Mutating a nanobody against a Gracilimonas Hpt domain-containing protein

The target is an Hpt domain-containing protein from Gracilimonas.

Target sequence: MGKIDLSYLENMSGGDNAMIVEMIELFLQETPLHLDNLKEADQNSQWNKVASEAHKIKPIMLYVGLSELNLVCKKIEDNAKGDQDPELSNELIKQLEAGYKDVSGDLETKIEELR

Starting nanobody, with both chains numbered sequentially: QVQLVETGGGLVQAGGSLRLSCAASGNISGIYSMGWFRQAPGKQRELVAAIIMFGSEVYADSVKGRFTISRDNTKGSVYLQMNSLKPEDTAVYYCAASLLERTGRLYTYWGRGTQVTVSS

Predicted structure:
Amino acid sequence: MGKIDLSYLENMSGGDNAMIVEMIELFLQETPLHLDNLKEADQNSQWNKVASEAHKIKPIMLYVGLSELNLVCKKIEDNAKGDQDPELSNELIKQLEAGYKDVSGDLETKIEELR
Amino acid sequence: QVQLVETGGGLVQAGGSLRLSCAASGNISGIYSMGWFRQAPGKQRELVAAIIMFGSEVYADSVKGRFTISRDNTKGSVYLQMNSLKPEDTAVYYCAASLLERTGRLYTYWGRGTQVTVSS
């Protein structure tokens, strides 16, 4: 999985911890909803929606420095636009979901440190 | 390449309103977030408002309830409606846009800034 890196949010907020916390909370609140949309699209073989949802999630991973999860999103999107291999898509989405869950715990700990 | 041009700054009395506009040009199709920053003399640049993560709006505490950000995705434009202005809002206001490079890195483009001066 990836290590979190808050330098982007720190630069964006000017080092304001309250604002960094708000941005992390938005990430934690919104990402699961889009992951659910991605999983549903995958289960229904809606490849255009798989591509569009992965495309939306992909840059969001970089807000907290998750370059490996960003790459997983790119692979999901590329498969959906290309070979449309359902076994690969399902496996990549499982990787993304597992990586998000691992990171979400780390981010919740970070919020406590910044408060 | 993205270029950002701010307009709408100026001098206004406390309690007044201004509307800032930011026009983006160039490869605007890659912009996934836009926002407004400000810098007062002797202070660090701070985020004022942005449209980020899945279209969510973020505001600095000092401007919540007074400022409203909006975006026209078809034009690559972002706007900041500033109401109930205070002398503390005096600053150079910068438009910023973030794009995802092919390398997977976030890159931020900045405008040249527009001066907002709020007199008491």
């Amino acid at each position: 999985m990836g290590k979190i890196d808050l330098s982007y949010l720190e630069n964006m907020s000017g080092g304001d911890n309250a604002m960094i916390v708000e941005m992390i909370e938005l990430f934690l609140q919104e990402t699961p909803l889009h992951l659910d949309n991605l999983k549903e699209a995958d289960q229904n073989s809606q490849w255009n929606k798989v591509a569009s949802e992965a495309h939306k999630i992909k840059p969001i991973m970089l807000y907290v420095g998750l370059s490996e999860l960003n790459l997983v999103c790119k692979k999901i999107e590329d498969n959906a636009k290309g070979d449309q291999d359902p076994e690969l898509s399902n496996e990549l989405i499982k990787q993304l979901e597992a990586g998000y869950k691992d990171v979400s715990g780390d981010l919740e700990t970070k919020i406590e440190e910044l408060r | 390449q993205v270029q950002l041009v701010e307009t709408g700054g100026g001098l206004v009395q406390a309690g007044g309103s201004l509307r800032l506009s930011c026009a983006a040009s160039g490869n605007i199709s890659g912009i996934y977030s836009m926002g407004w920053f400000r810098q007062a003399p002797g202070k660090q640049r701070e985020l004022v408002a942005a449209i980020i993560m899945f279209g969510s709006e973020v505001y600095a505490d000092s401007v919540k309830g007074r400022f409203t950000i909006s975006r026209d995705n078809t034009k690559g434009s972002v706007y900041l409606q500033m109401n109930s202005l205070k002398p503390e809002d005096t600053a150079v206001y910068y438009c910023a846009a973030s794009l995802l490079e092919r390398t997977g890195r976030l890159y931020t483009y900045w405008g040249r800034g527009t001066q907002v001066t709020v007199s008491s």

All structures and binding outcomes here are computed predictions, not laboratory measurements.

In round 1, with p.Met53Ile/p.Thr108Lys, the binder is expected to bind much less tightly. Its Met53 in CDR2 originally nestles against target Met23, Leu26, Phe27, Ile60 and Tyr63, while its Thr108 in CDR3 grazes target Tyr8. The variant cannot be placed reliably, and neither mutation can be blamed alone. The starting design remains the template, the best design so far.

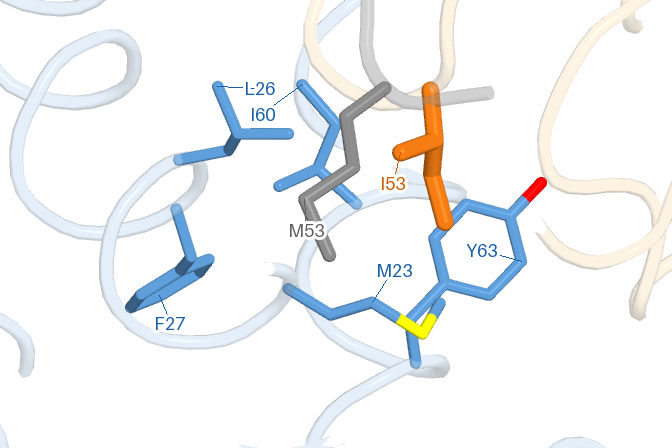
Binder p.Met53Ile (old side chain gray, new orange) with target Met23, Leu26, Phe27, Ile60 and Tyr63 (blue). Throughout, dashed lines are the polar contacts of just the one model drawn; the text goes by what most predictions agree on, which may be fewer bonds.

Round 2 introduces p.Ala50Thr/p.Ser56Glu/p.Gly104Leu, and the predicted hold on the target is far looser. In the template, Ser56 rests on target Leu26, Ala50 brushes target Met12, and Gly104 skims target Leu62 and Asn70. No dependable complex emerges, perhaps because three larger side chains crowd the interface.

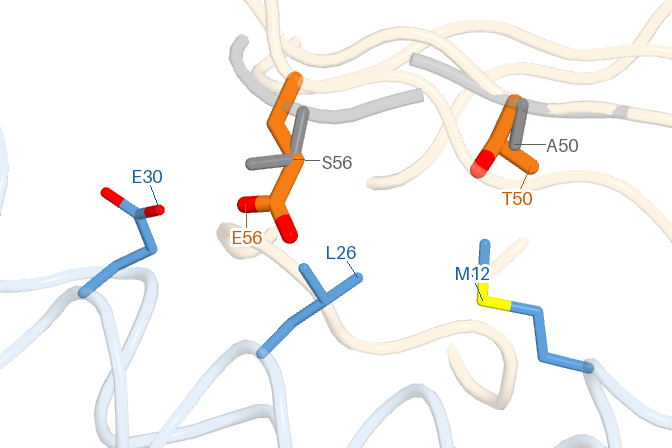
Binder p.Ala50Thr/p.Ser56Glu, overlaid on the template's pose, with target Met12, Leu26 and Glu30.

Under p.Phe54Met/p.Leu106Phe in round 3, predicted affinity moves downward. At CDR2 position 54, methionine keeps target His34, Lys56 and Ile60 but loses Glu30, Thr31 and Ile57, suggesting that a flexible chain fills this site less fully than a ring. In CDR3, Phe106 retains target Tyr8 and Tyr63 but gives up Leu62.

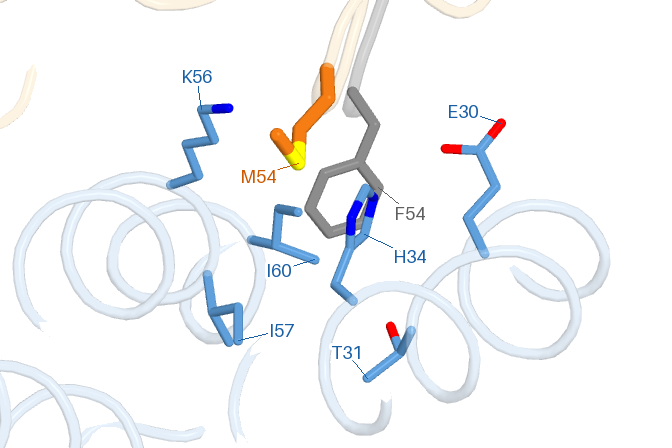
Binder p.Phe54Met with target Glu30, Thr31, His34, Lys56, Ile57 and Ile60.

In round 4, modeling suggests that, upon p.Tyr32Trp/p.Ile52Phe, the binder loses much of its affinity. The template's Tyr32 in CDR1 lies against target Pro59 and Tyr63, and its Ile52 in CDR2 meets that same Tyr63. Two bulkier residues may not fit there, though no trustworthy pose is available to confirm this.

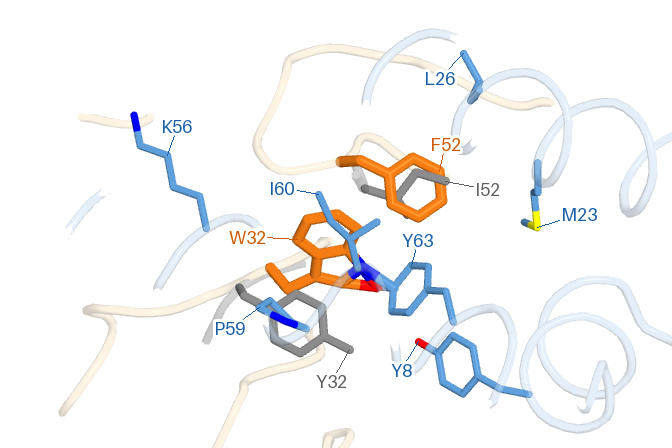
Binder p.Tyr32Trp/p.Ile52Phe with target residues including Met23, Pro59 and Tyr63.

Computed affinity following p.Tyr32Arg/p.Tyr59Lys in round 5 turns out much lower. Two binder rings become long, positive chains, one beside target Pro59 and Tyr63, the other just reaching target Met19 and Glu22. The new contacts are uncertain, but arginine plausibly suits the proline and tyrosine surface less well than a ring does.

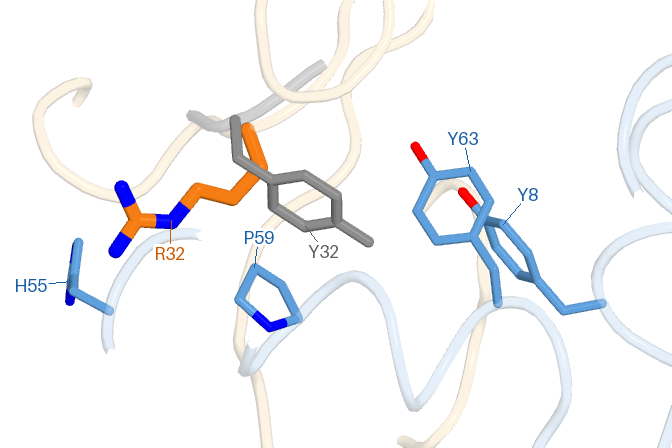
Binder p.Tyr32Arg, overlaid on the template's pose, with target Tyr8, His55, Pro59 and Tyr63.

Round 6 tests p.Ile52Phe/p.Phe54Ile. The predicted outcome is a large loss of affinity. The swap adds bulk beside target Tyr63 and removes the ring lodged among target His34, Lys56, Ile60 and their neighbors. Either change could explain why no convincing binding mode is found.

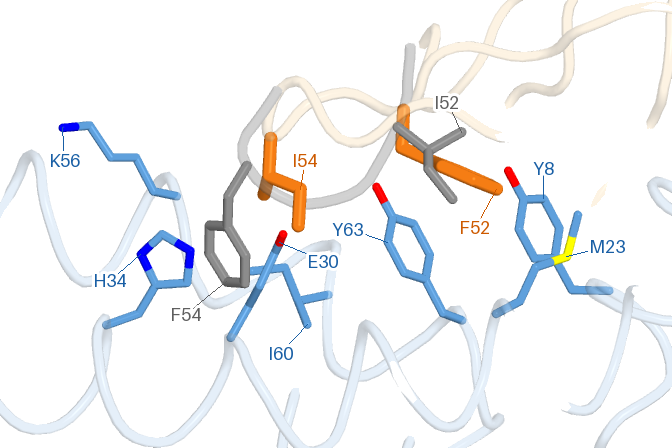
Binder p.Ile52Phe/p.Phe54Ile with target residues including His34, Lys56, Ile60 and Tyr63.

With p.Tyr32His/p.Tyr59Val in round 7, the binder is expected to bind more tightly. Its His32 preserves the packing against target Pro59 and Tyr63 and adds a hydrogen bond to Tyr63, so a compact polar ring seems to suit this spot. Binder Val59 only brushes target Met19. Elsewhere, the binder's Met53 backbone replaces its Ser33 in hydrogen bonding to target Tyr63, its Ser56 bonds to target Glu30, and its Lys64 loses a salt bridge to target Glu22. The mutations share the credit, and both enter the template.

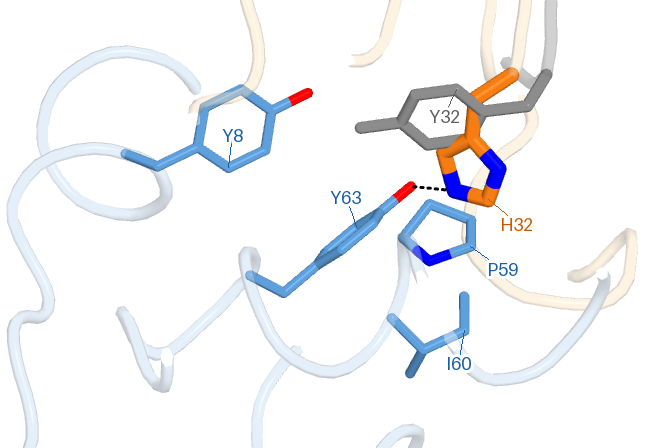
Binder p.Tyr32His with target Tyr8, Pro59, Ile60 and Tyr63.

Round 8 introduces p.Met53Phe/p.Leu100Met, and the predicted hold is tighter. Binder Phe53 covers the same hydrophobic patch as methionine, while the hydrogen bond to target Tyr63 passes back to binder Ser33. In CDR3, Met100 keeps leucine's contacts with target Lys58 and Leu62 and also reaches Pro59. Binder Ile52 shifts from target Tyr63 to Met23, and binder Lys64 regains its salt bridge. Fuller packing may underlie the gain, and both mutations are carried forward.

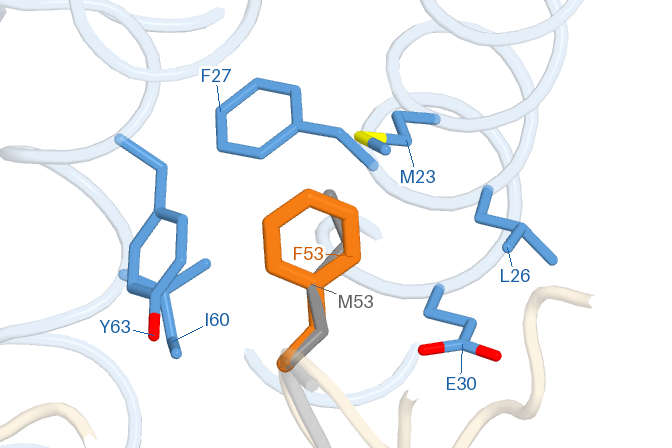
Binder p.Met53Phe with target residues including Met23, Leu26, Phe27 and Tyr63.

Under p.His32Arg/p.Ser98Lys/p.Leu106Tyr in round 9, predicted affinity moves sharply downward. The mutations remove two hydrogen-bonding binder residues, His32 at target Tyr63 and Ser98 at target Tyr8, and enlarge the residue facing target Tyr8, Leu62 and Tyr63. The variant's placement is unresolved; added charge and bulk on a largely nonpolar surface are possible causes.

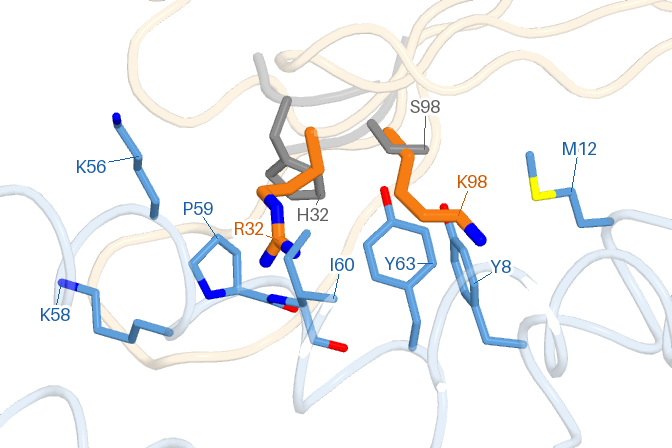
Binder p.His32Arg/p.Ser98Lys, overlaid on the template's pose, with target residues including Tyr8, Pro59 and Tyr63.

In round 10, modeling suggests that, upon p.Ile52Leu/p.Gly104Ala, the binder loses a great deal of affinity. Where its Ile52 presses against target Met23, Leu52 merely grazes Met12 and Met23. Binder Phe53 also loses target Met23, and binder Phe54 loses target Lys56 and Ile57. Moving a side-chain branch may unsettle CDR2, although binder Ala104, lightly touching target Leu62 and Asn70, could contribute.

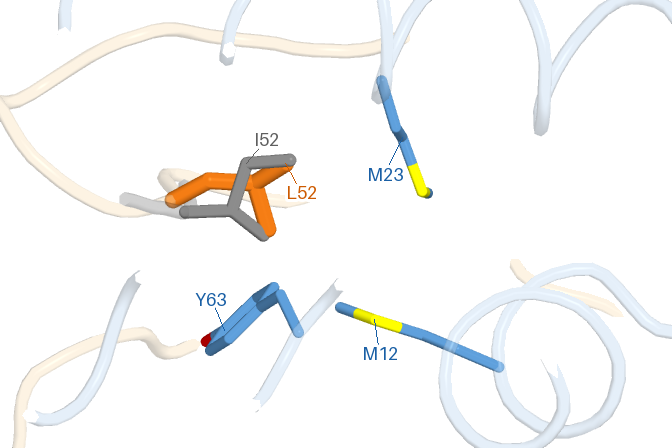
Binder p.Ile52Leu with target Met12, Met23 and Tyr63.

Computed affinity following p.Phe54Ile/p.Val59Phe in round 11 turns out far lower. Binder Ile54 retains target His34, Lys56 and Ile60 but misses Glu30 and Ile57, much as methionine does, which again points to the value of the ring. Binder Phe59 makes only glancing contact with target Met19 and Glu22, and binder Thr108 loses a hydrogen bond to target Tyr8.

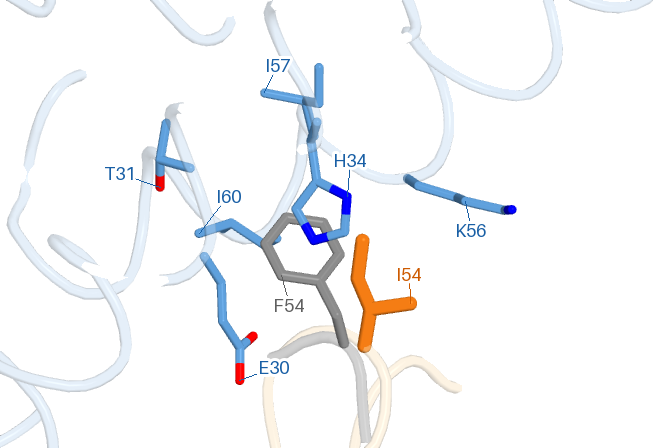
Binder p.Phe54Ile with target Glu30, Thr31, His34, Lys56, Ile57 and Ile60.

Round 12 tests p.Ala50Asp/p.Ser98Thr/p.Leu106Ile. The predicted outcome is a large loss of affinity, with no reliable complex to inspect. Aspartate brings a charge near the target's nonpolar Met12, while threonine and isoleucine add branching close to the backbone at two positions facing target Tyr8. Any of these might be responsible.

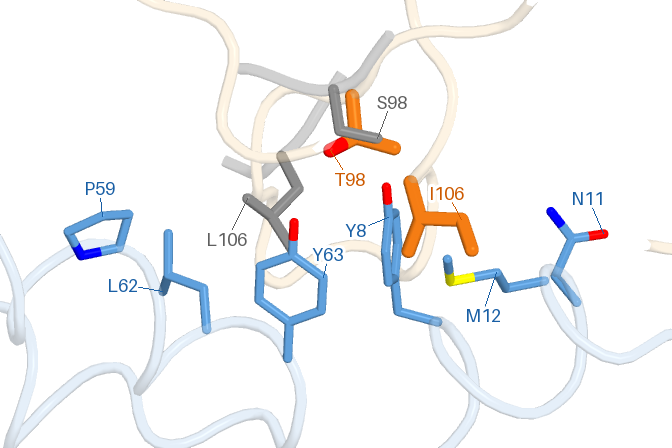
Binder p.Ser98Thr/p.Leu106Ile, overlaid on the template's pose, with target residues including Tyr8, Leu62 and Tyr63.

With p.Phe53Ile/p.Ser98Gly/p.Met100Glu in round 13, the binder is expected to bind more tightly. Its Glu100 still lies against target Pro59 and Leu62, and now forms a salt bridge with Lys58 and a hydrogen bond with Asn70. Nearby, binder Thr103 meets target Lys74, and the binder's Gly104 backbone bonds to target Asn70. These gains appear to outweigh several losses, including position 98's bond to target Tyr8 and position 53's contact with target Ile60. All three mutations join the template. Since Ile53 is tolerated here, round 1 may reflect binder Lys108 or the different surrounding sequence.

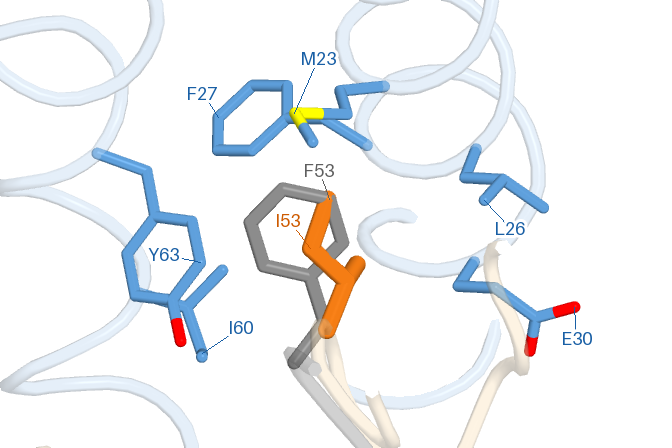
Binder p.Phe53Ile with target residues including Met23, Leu26, Phe27 and Ile60.

Round 14 introduces p.Ile53Phe/p.Arg105Pro, and the predicted hold is far looser. Binder Phe53 trades target Met23 for Ile60, and binder Pro105 lacks arginine's faint contact with target Leu62. Binder Thr103 loses target Lys74, and binder Gly104 loses its bond to target Asn70. Because Phe53 serves in an earlier template, distortion of CDR3 by the rigid proline seems the likelier cause.

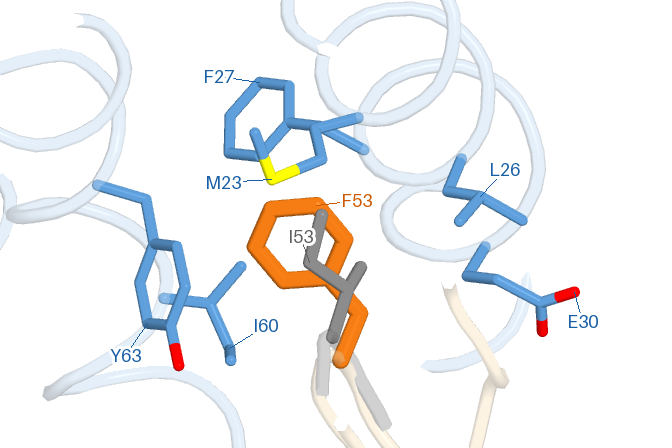
Binder p.Ile53Phe with target residues including Met23, Leu26, Phe27 and Ile60.

Under p.Ile52Leu/p.Ile53Val/p.Leu106Ile in round 15, predicted affinity moves steeply downward. Binder Leu52 makes only slight contacts where isoleucine sits against target Met12, Met23 and Tyr63. The shorter binder Val53 exchanges target Met23, Leu26, Phe27 and Tyr63 for Ile60, and binder Phe54 slips from target Lys56 and Ile57. Binder Ile106 keeps leucine's partners, so the damage probably centers on CDR2.

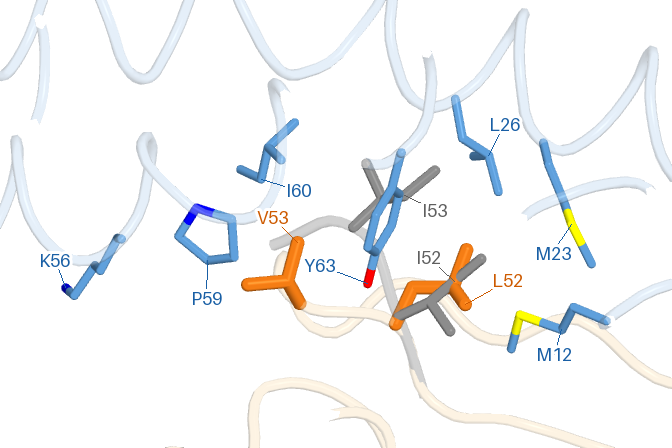
Binder p.Ile52Leu/p.Ile53Val with target residues including Met12, Met23, Ile60 and Tyr63.

In round 16, modeling suggests that, upon p.Val59Tyr/p.Arg105Pro, the binder loses much of its affinity. Neither new residue touches the target consistently, yet binder Glu100 loses target Leu62 and its bond to Asn70, and binder Val58 loses target Met19. The effect looks indirect, with proline again possibly reshaping CDR3.

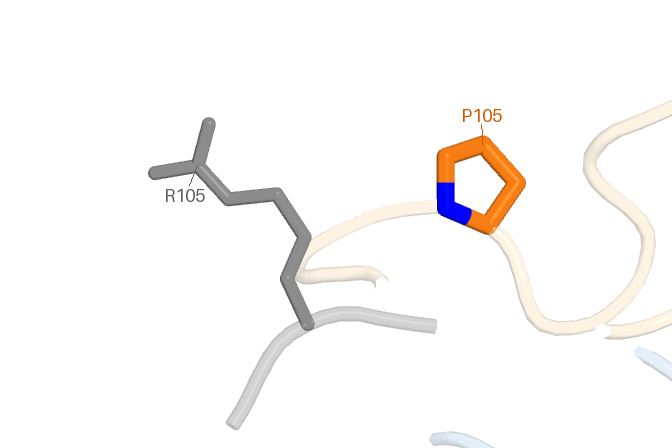
Binder p.Arg105Pro, with the template overlaid on the new pose and no target residue near enough to draw.

The best design overall comes from round 13 and is predicted to bind far better than the start. It carries p.Tyr32His/p.Met53Ile/p.Tyr59Val/p.Ser98Gly/p.Leu100Glu.

Final sequence: QVQLVETGGGLVQAGGSLRLSCAASGNISGIHSMGWFRQAPGKQRELVAAIIIFGSEVVADSVKGRFTISRDNTKGSVYLQMNSLKPEDTAVYYCAAGLEERTGRLYTYWGRGTQVTVSS

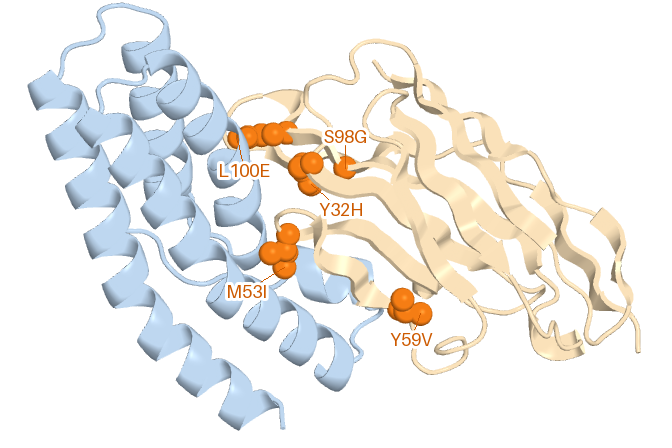
The final complex, with the target pale blue, the binder pale orange and side chains that differ from the start as orange spheres.

Against this helical target, the predictions favor a hydrophobic CDR2 core: isoleucine at 52, a nonpolar residue such as isoleucine or phenylalanine at 53 for target Leu26, Phe27 and Tyr63, and phenylalanine at 54 among target His34, Ile57 and Ile60. Binder Phe37, Leu47 and Val58 cover the target's methionines, and binder Leu106 meets target Tyr8, Leu62 and Tyr63. Around this core, they favor polar residues that both pack and bond: histidine at 32 for target Tyr63, and glutamate at 100 for target Lys58 and Asn70.

They disfavor binders with arginine or tryptophan at 32, leucine or phenylalanine at 52, valine at 53, no ring at 54, proline at 105, or a replacement for Leu106. Every round combines mutations, so each of these preferences is an inference.